Stepwise substitution in a nanobody modelled against a VapC family toxin from Chromatiaceae

The target was a type II toxin-antitoxin system VapC family toxin from Chromatiaceae; toxins of this family are typically ribonucleases held in check by a partner antitoxin. The sequence used may represent one domain of the protein.

Target sequence: MFVLDTDVLSLYLRGDRRLLLRLRAMPTAQPTTTIVTVQEMLQGRLAQVRRARTGHDRVSAYAWLQRTVEVLSGLLILPFDDAAEAEFSALSAGHLRLGSQDGKIAAIALSRRAILVSRNLQHFQSIPALRVQDWTVDEPLA

The site combined a greasy helical surface (Tyr12, Leu13, Leu19, Leu20, Leu21 and Leu23) with basic residues (Arg17, Arg24 and Arg67). Along its edges ran the N-terminal Met1, the loop from Met26 to Pro31, and the stretch from Ser73 to Leu76, where exposed backbone offered hydrogen bonds.

The binder was a nanobody, numbered sequentially along the chain shown rather than by an antibody scheme.

Starting binder sequence: QVQLQESGGGLVQAGGSLRLSCAASGSSIRNAVTGWYRQAPGKQREFVAISFLLLTDYAGSVKGRFTISRDNAKNTVYLQMNSLEPEDTAVYYCNVQQDDRSYWGQGTQVTVSA

Computed backbone of the complex, before any changes:
């Protein structure tokens, strides 16, 4: 099981095909995301809508919101459930230097024994039990 | 469990077109990675096309001639093959990646005559 974080999905929305290359190389992989990533992406799009001051900017802002909803609706979205909360509490007690949202994403991935797909390898490598991969630079198979 | 049934193969002259269908049953493939692969006699199975969400990618040899698509309401994946060449002759396989598993159909034969 692979968990795509906000950064990876944002690249995908802009047309970056490296995700497809990795999925092709790993034919048993199932990509997922988290409800926390959904929250972050929607917050960003709603902010763009609120800032739009011209007709063109409004059309663009709503087009990106619509595209974001369409992409997210095609993904399996992992919940922030009791198992994720237990992992999050343990991470918080460990005084890790994670943002609150990154900590929740990590907690969901830990609770599912999933591989987190992220570009923030340095932040997450401090969590020994968490497996993290950057699919923009690393190849899983030759 | 997902079960895949391919159809639409056959014999076609070079320059012709075919549309392959892959009907999925057992569960919805709405969240799946979908793809098409092919195997010519005496060769290894090779990549043709992949689709996930709104993006697609193709093998260089078929880019611009083949189009992968899906109809979620029919739980079906398609491969539109245009400008067929004799080198496209192969058994074509539908692939679905879901539930940490890879599902394959039995394949459909495509034969392109000169």
């Amino acid at each position: 099981m692979f968990v795509l974080d906000t950064d990876v999905l944002s690249l995908y929305l802009r047309g970056d095909r490296r995700l497809l290359l990795r999925l092709r190389a790993m034919p048993t992989a199932q990509p997922t995301t988290t409800i926390v990533t959904v929250q972050e992406m929607l917050q960003g799009r709603l902010a763009q809508v609120r800032r739009a001051r011209t007709g063109h900017d409004r059309v663009s802002a709503y087009a990106w919101l619509q595209r974001t909803v369409e992409v997210l609706s095609g993904l399996l979205i992992l919940p922030f459930d009791d198992a994720a909360e237990a992992e999050f509490s343990a991470l918080s007690a460990g005084h890790l230097r994670l943002g609150s949202q990154d900590g929740k994403i990590a907690a969901i991935a830990l609770s599912r024994r999933a591989i987190l797909v992220s570009r923030n390898l340095q932040h997450f490598q401090s969590i020994p039990a968490l497996r993290v991969q950057d699919w923009t630079v690393d190849e899983p198979l030759a | 469990q997902v079960q895949l049934q391919e159809s639409g193969g056959g014999l076609v002259q070079a320059g012709g077109s075919l549309r392959l269908s892959c009907a999925a049953s057992g569960s919805s493939i709405r969240n799946a990675v979908t793809g098409w692969y092919r195997q010519a006699p005496g060769k290894q199975r090779e990549f043709v096309a992949i689709s996930f969400l709104l993006l697609t990618d193709y093998a260089g040899s078929v880019k611009g001639r083949f189009t992968i698509s899906r109809d979620n309401a029919k739980n079906t994946v398609y491969l539109q093959m245009n400008s067929l060449e004799p080198e496209d002759t192969a058994v074509y396989y539908c692939n679905v990646q879901q539930d940490d598993r890879s599902y394959w159909g039995q394949g459909t034969q495509v034969t392109v005559s000169a």

In the starting model, binder CDR2 residues Ile50, Phe52, Leu53, Leu54 and Leu55 covered the helical surface. The side chains of CDR3 residues Gln97, Asp100 and Ser102 hydrogen-bonded to target backbone at Met1 and in the Met26 loop, and the side chain of CDR1 residue Asn31 did so at Gly74. Binding was never measured: the structures and the effects reported here alike were computed by a structure prediction model. In each round, substitutions were made in the parent, meaning the best design so far.

1. Variant L55G+D100I+S102D was annotated as strongly affinity-lowering by the model, and the parent was retained. Leu55 had rested on target Tyr12 and Gly15, Asp100 had bonded to the Met1 backbone, and Ser102 to that of Pro27. The variant could not be placed with confidence, so its new contacts are unknown. Isoleucine cannot replace a side-chain hydrogen bond, which may have contributed.

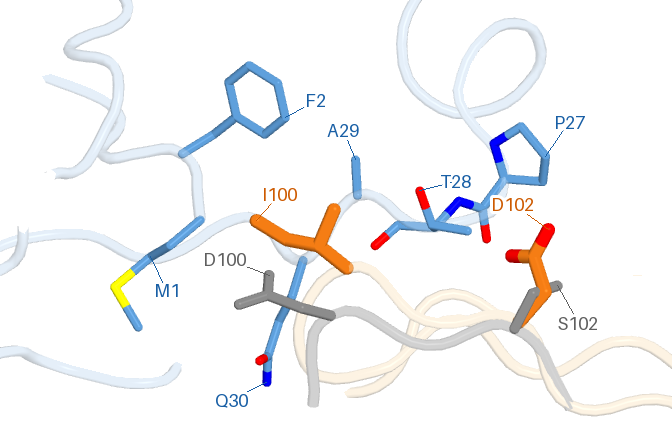
Close-up of D100I and S102D laid onto the parent's pose, with old side chains in gray, new ones in orange and target residues, including Met1, Pro27 and Gln30, in blue. Here and below, any dashes link polar atoms that lie close in one sampled model; the discussion ignores those that don't recur across predictions.

2. Bottom line on F52Q+Q97Y+R101T: much poorer predicted binding, and the parent stood. Phe52 had been buried among target Tyr12, Leu19, Leu23, Pro31 and Leu75, while the Gln97 side chain had bonded to the backbone of Met26 and Ala29. Arg101 had only grazed Pro27 and Thr28. No reliable pose was obtained. A polar glutamine probably suited the greasy pocket around position 52 poorly, although the three changes were not separated.

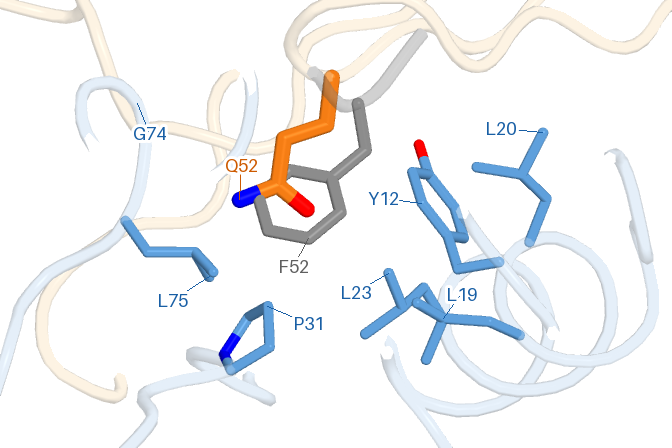
Close-up of F52Q laid onto the parent's pose, with target residues including Tyr12, Leu23, Pro31 and Leu75.

3. The L55M+T56P change seemed to help in the model, and this variant became the parent. Met55 lay on target Tyr12 and Leu13 and gained a backbone hydrogen bond to Tyr12. Pro56 gave up the backbone bond that Thr56 had made to Arg17 and made only slight contact with Arg17 and Leu20. Nearby, Ile50 gained contact with Leu20, whereas Leu54 lost Arg67 and Val71. The added greasy contact may have outweighed these losses; the two substitutions were not tested apart.

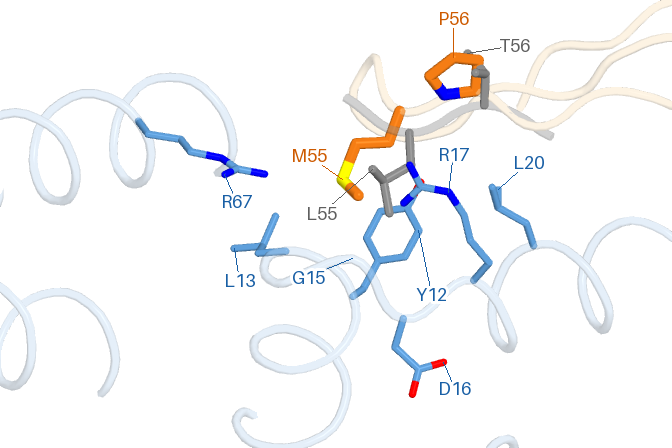
Close-up of L55M and T56P, with target residues including Tyr12, Leu13, Arg17 and Leu20.

4. Per the model, I50P+M55Q+Q98L probably lowered affinity for the target by a wide margin, so the parent was kept. Ile50 had contacted target Leu20, Leu23 and Arg24, and Met55 had covered Tyr12 and Leu13; Gln98 had only brushed Gln30. The variant had no dependable pose. Glutamine at position 55 probably fitted the leucine-rich surface less well than methionine, but the proline may have mattered as much.

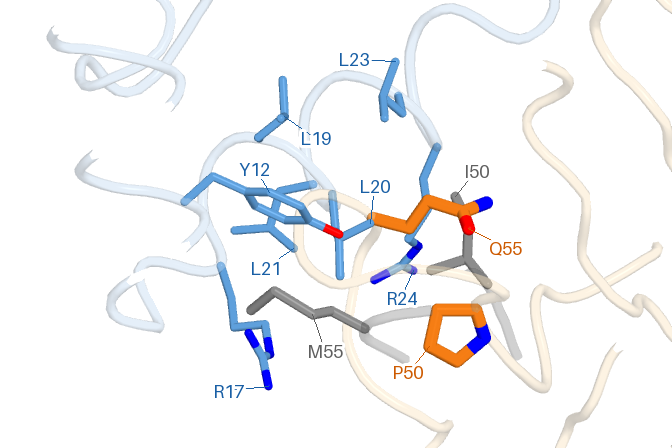
Close-up of I50P and M55Q laid onto the parent's pose, with target residues including Tyr12, Leu20, Leu23 and Arg24.

5. With R30N+Q97S+Q98L, the binder appeared in the model to bind the target less tightly, and the parent was unchanged. The Arg30 side chain had bonded to the Ser73 backbone; Asn30 merely skimmed Ser73 and Gly74. Ser97 bonded to the Pro27 backbone in place of Gln97's bonds to Met26 and Ala29. Leu98 touched Gln30 as lightly as Gln98 had, and Asn31 gained a backbone bond to Gln30. The shorter side chains at positions 30 and 97 probably reached less of the target.

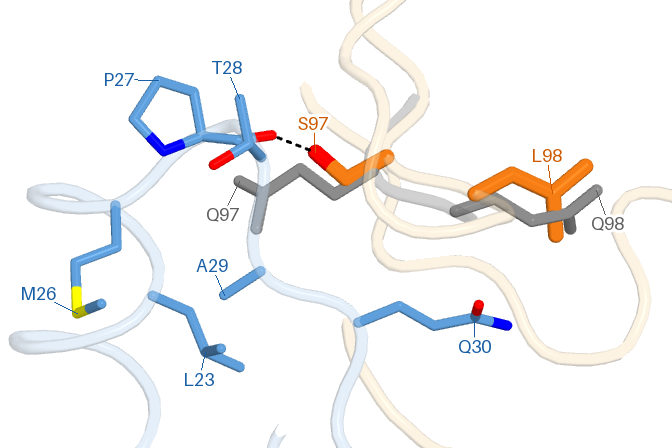
Close-up of Q97S and Q98L, with target residues including Met26, Pro27, Ala29 and Gln30.

6. It seemed that R30S+S102H, when placed in the parent, was unfavorable to predicted binding; the parent stayed. Ser30 lost the bond to the Ser73 backbone. The His102 side chain bonded to the Met26 backbone and still touched Pro27, but Gln97 lost its own bond to Met26 and its contact with Pro27. Ile50 also lost Leu23, while Asn31 gained contact with Gly74 and Phe52 with Leu4. The larger histidine may have displaced Gln97 from its place.

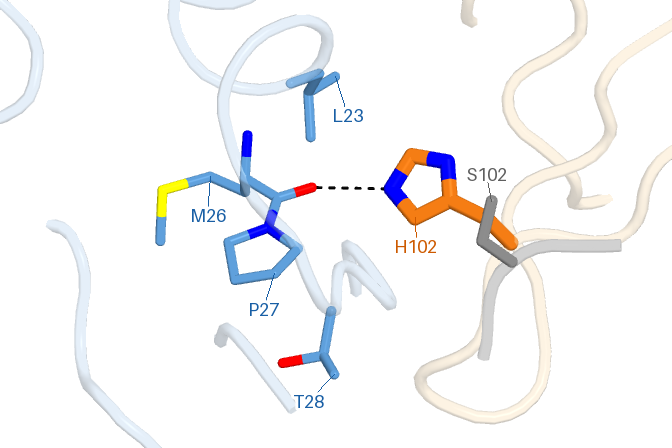
Close-up of S102H, with target residues Leu23, Met26, Pro27 and Thr28.

7. Variant D100T+S102D was annotated as affinity-lowering by the model, and the parent was not replaced. Thr100 contacted Gln30 and formed a backbone bond to it, but Asp100's side-chain bond to the Met1 backbone was gone. Asp102 touched Pro27 and Thr28 without Ser102's bond to the Pro27 backbone. Farther away, Asn31 lost its side-chain bonds to the backbone of Gly74 and Leu75, and Met55 its backbone bond to Tyr12. The net loss of hydrogen bonds probably explains the result.

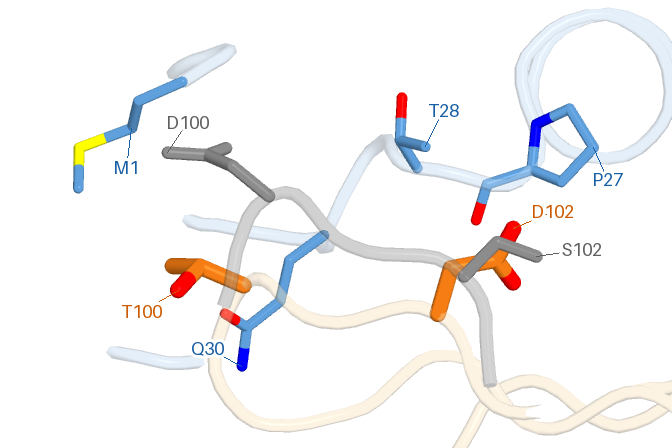
Close-up of D100T and S102D, with target residues Met1, Pro27, Thr28 and Gln30.

8. Bottom line on F52M+Q97N+D100Q: much poorer predicted binding, with the parent retained. The substitutions again fell on the aromatic residue among Tyr12, Leu19, Leu23, Pro31 and Leu75, and on two side chains that bonded to target backbone. No trustworthy pose emerged. Methionine is greasy but not aromatic, so loss of the ring may have contributed; the contacts cannot settle it.

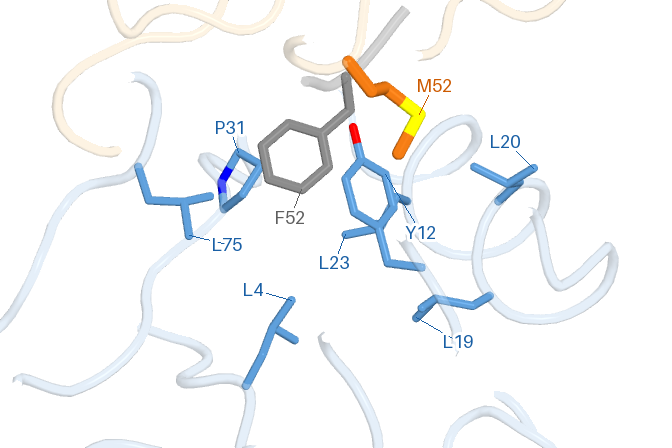
Close-up of F52M, with target residues including Leu4, Tyr12, Leu23, Pro31 and Leu75.

9. The N31G+M55L+P56T change seemed to hurt badly in the model, and the parent remained. Gly31 kept only a backbone-to-backbone bond with Gly74, in place of Asn31's side-chain bonds to Gly74 and Leu75 and its contact with Leu75 and Leu76. Leu55 touched Tyr12 and Gly15 but lost the backbone bond to Tyr12. Thr56 recovered its backbone bond to Arg17, and Leu54 its contact with Val71, while Ile50 lost Leu20 and Gln97 its bond to Met26. Glycine's lack of a side chain probably accounted for part of the drop.

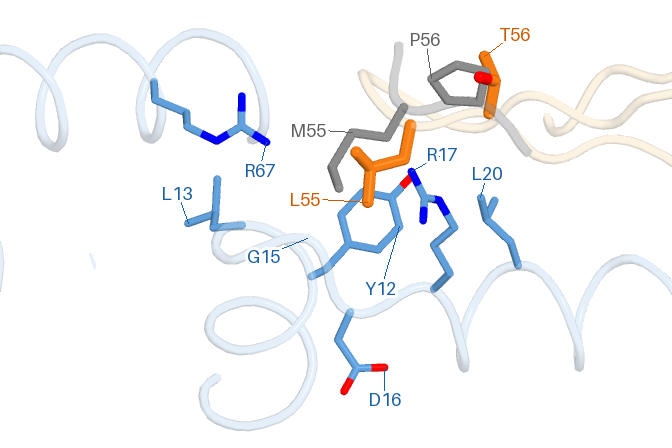
Close-up of M55L and P56T, with target residues including Tyr12, Leu13, Gly15 and Arg17.

10. Per the model, M55Y+Q97F+Q98Y probably lowered affinity for the target by a wide margin, so the parent was kept. Tyr55 touched Tyr12, Arg17 and Arg67 and hydrogen-bonded to Arg67, but lost Leu13 and the backbone bond to Tyr12. Phe97 spread over Pro27 through Gln30, Tyr98 still only grazed Gln30, and Asn31 lost its bond to the Gly74 backbone. Phenylalanine's side chain cannot make the hydrogen bonds of Gln97, which may be why the wider contact did not pay.

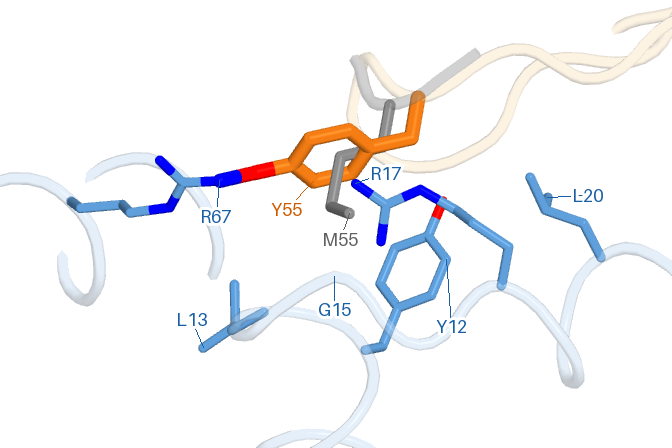
Close-up of M55Y, with target residues including Tyr12, Leu13, Arg17 and Arg67.

11. With M55L+D57L+D100N, the binder appeared in the model to bind the target more tightly, and this variant became the parent. Leu55 kept the backbone bond to Tyr12 and the contact with Leu13, and added Arg17. Leu57 lay on Leu20 and Leu21, which Asp57 had scarcely reached. Asn100 kept the side-chain bond to the Met1 backbone, lost its packing there and gained a backbone bond to Gln30; Arg30 also bonded to Ser73. Exchanging a charged residue for a greasy one beside two leucines probably helped, though the three changes were not isolated.

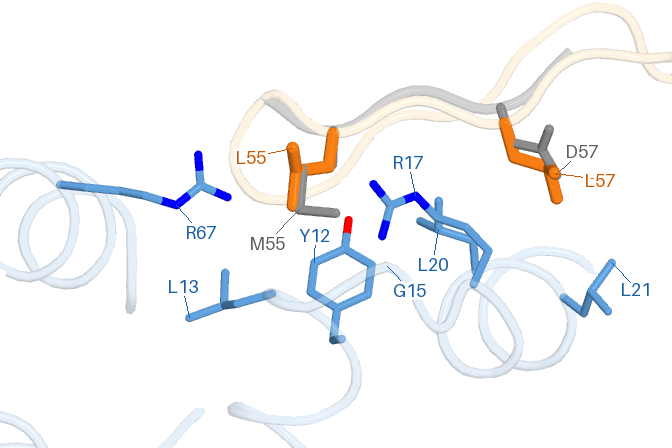
Close-up of M55L and D57L, with target residues including Tyr12, Leu13, Arg17, Leu20 and Leu21.

12. It seemed that N31G+N100D+R101K, when placed in the parent, was unfavorable to predicted binding, and the parent stood. Gly31 again kept only the backbone-to-backbone bond with Gly74. Asp100 retained the bond to the Met1 backbone but lost the one to Gln30, and Lys101 grazed Pro27 and Thr28 just as Arg101 had. The missing asparagine side chain at position 31 was probably one cause.

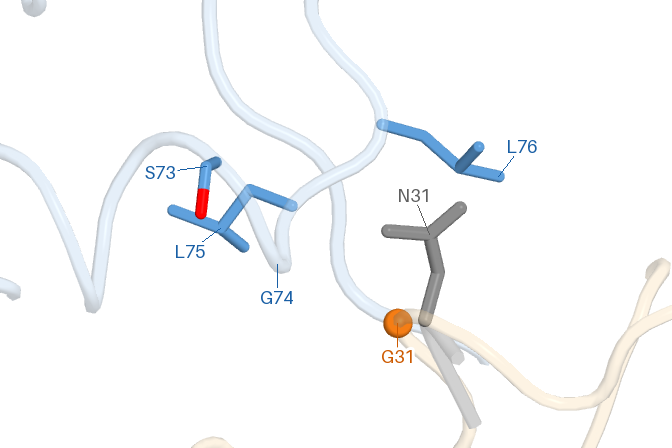
Close-up of N31G, with target residues Ser73, Gly74, Leu75 and Leu76.

13. Variant N31S+L53Y was annotated as strongly affinity-lowering by the model, leaving the parent in place. Asn31 had bonded to the backbone of Gly74 and Leu75, and Leu53 had nestled against Tyr12, Gly74 and Leu75. The variant's pose was too uncertain to read. Tyrosine is bulkier than leucine and may have crowded this spot.

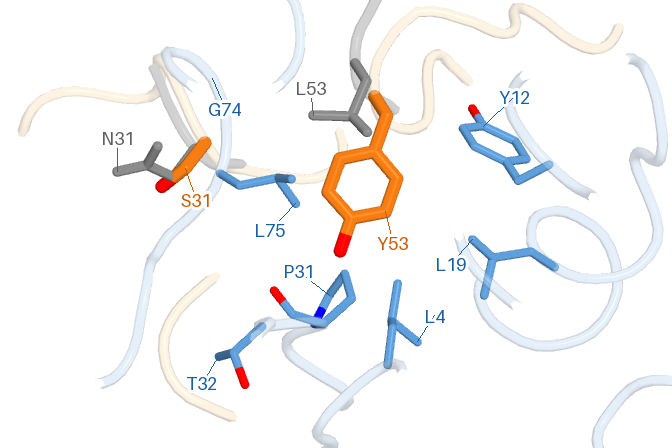
Close-up of N31S and L53Y laid onto the parent's pose, with target residues including Tyr12, Gly74 and Leu75.

14. Bottom line on F52L+L55F: much poorer predicted binding, and the parent was retained. Phe52 had filled the space among Tyr12, Leu19, Leu23, Pro31 and Leu75, and Leu55 had covered Tyr12, Leu13 and Arg17. No confident arrangement was found. Both new residues were still greasy, so side-chain size and shape probably mattered here more than polarity.

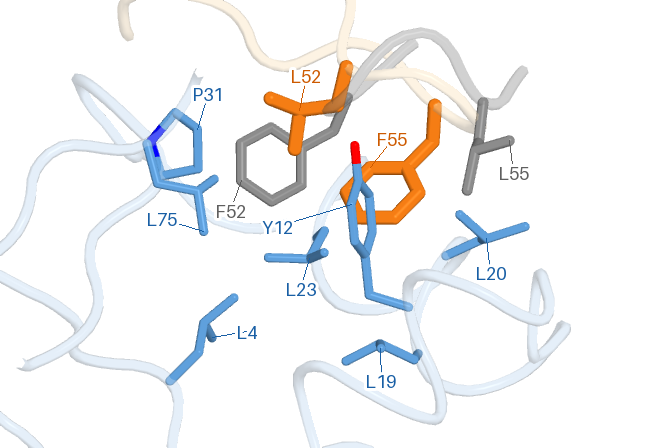
Close-up of F52L and L55F, with target residues including Tyr12, Leu19, Leu23, Pro31 and Leu75.

15. The N31G+D99S+N100F change seemed to hurt badly in the model, and the parent was kept. It removed Asn31's side chain from Gly74 and Leu75, altered Asp99, whose backbone had bonded to Gln30, and replaced Asn100, which had bonded to the Met1 backbone. The new contacts could not be determined. Phenylalanine has no side-chain group to restore the bond to Met1, a plausible contributor.

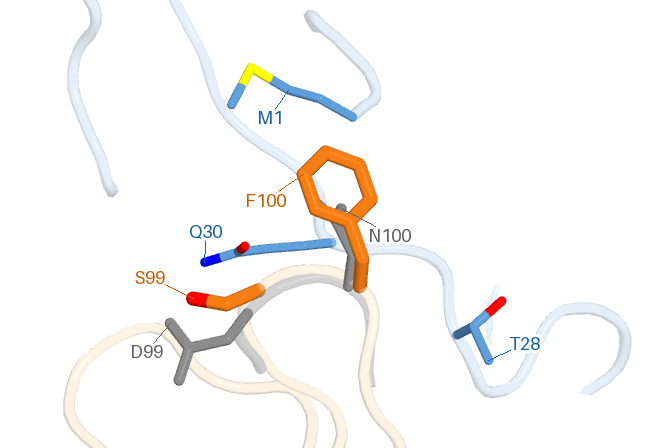
Close-up of D99S and N100F laid onto the parent's pose, with target residues Met1, Thr28 and Gln30.

16. Per the model, L53D+L57I probably lowered affinity for the target by a wide margin, and the parent was unchanged. Leu53 had lain on Tyr12, Gly74 and Leu75, and Leu57 on Leu20 and Leu21. The variant had no reliable pose. A charged aspartate was probably ill suited to the greasy contact at position 53, but the part played by isoleucine is unresolved.

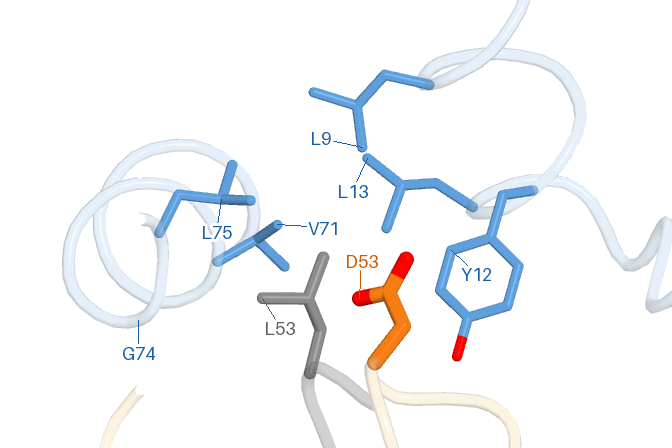
Close-up of L53D laid onto the parent's pose, with target residues including Tyr12, Leu13, Gly74 and Leu75.

The best design overall was therefore the variant from round 11. It differed from the starting binder by T56P, D57L and D100N, position 55 having passed from leucine to methionine and back. Its predicted improvement over the start was large, while confidence in the modelled interface was moderate.

Final binder sequence: QVQLQESGGGLVQAGGSLRLSCAASGSSIRNAVTGWYRQAPGKQREFVAISFLLLPLYAGSVKGRFTISRDNAKNTVYLQMNSLEPEDTAVYYCNVQQDNRSYWGQGTQVTVSA

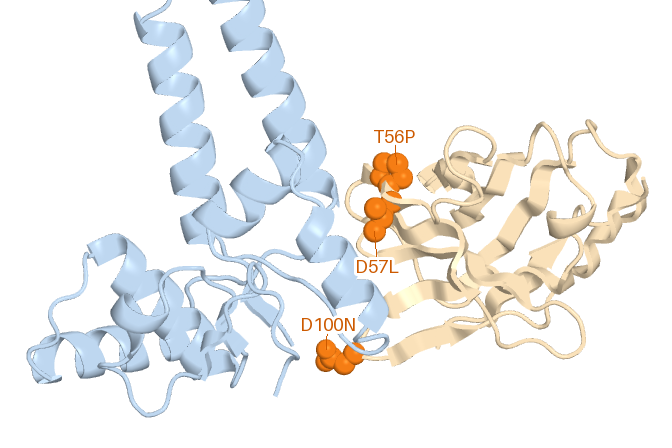
The whole final complex, with the target in pale blue, the binder in pale orange and the side chains that differ from the start as orange spheres.

Taken together, the predictions favored a binder with a greasy CDR2 flanked by side chains that hydrogen-bond to target backbone. Position 52 called for phenylalanine among Tyr12, Leu19, Leu23, Pro31 and Leu75; glutamine, methionine and leucine all accompanied large losses. Position 55 suited leucine or methionine against Tyr12 and Leu13, whereas glycine, glutamine, tyrosine and phenylalanine appeared only in failed combinations. Leucine was favored at position 53, and also at position 57, where it met Leu20 and Leu21. Proline at position 56 was present in both improvements, although its own effect was never isolated.

At the edges, the predictions favored asparagine at position 31, for the backbone of Gly74 and Leu75, and glutamine at position 97, for that of Met26 and Ala29. Every replacement tried at either position came with a loss. Asparagine at position 100 could reach both Met1 and Gln30, and serine at position 102 was never improved upon. Arginine at position 30, near Ser73, also seemed worth keeping. The substitutions to avoid were polar or charged residues in the greasy center, and side chains at the edges that were too short, or unable, to make these hydrogen bonds. Because every round combined changes, these remain tendencies in a model, not proven effects of single residues.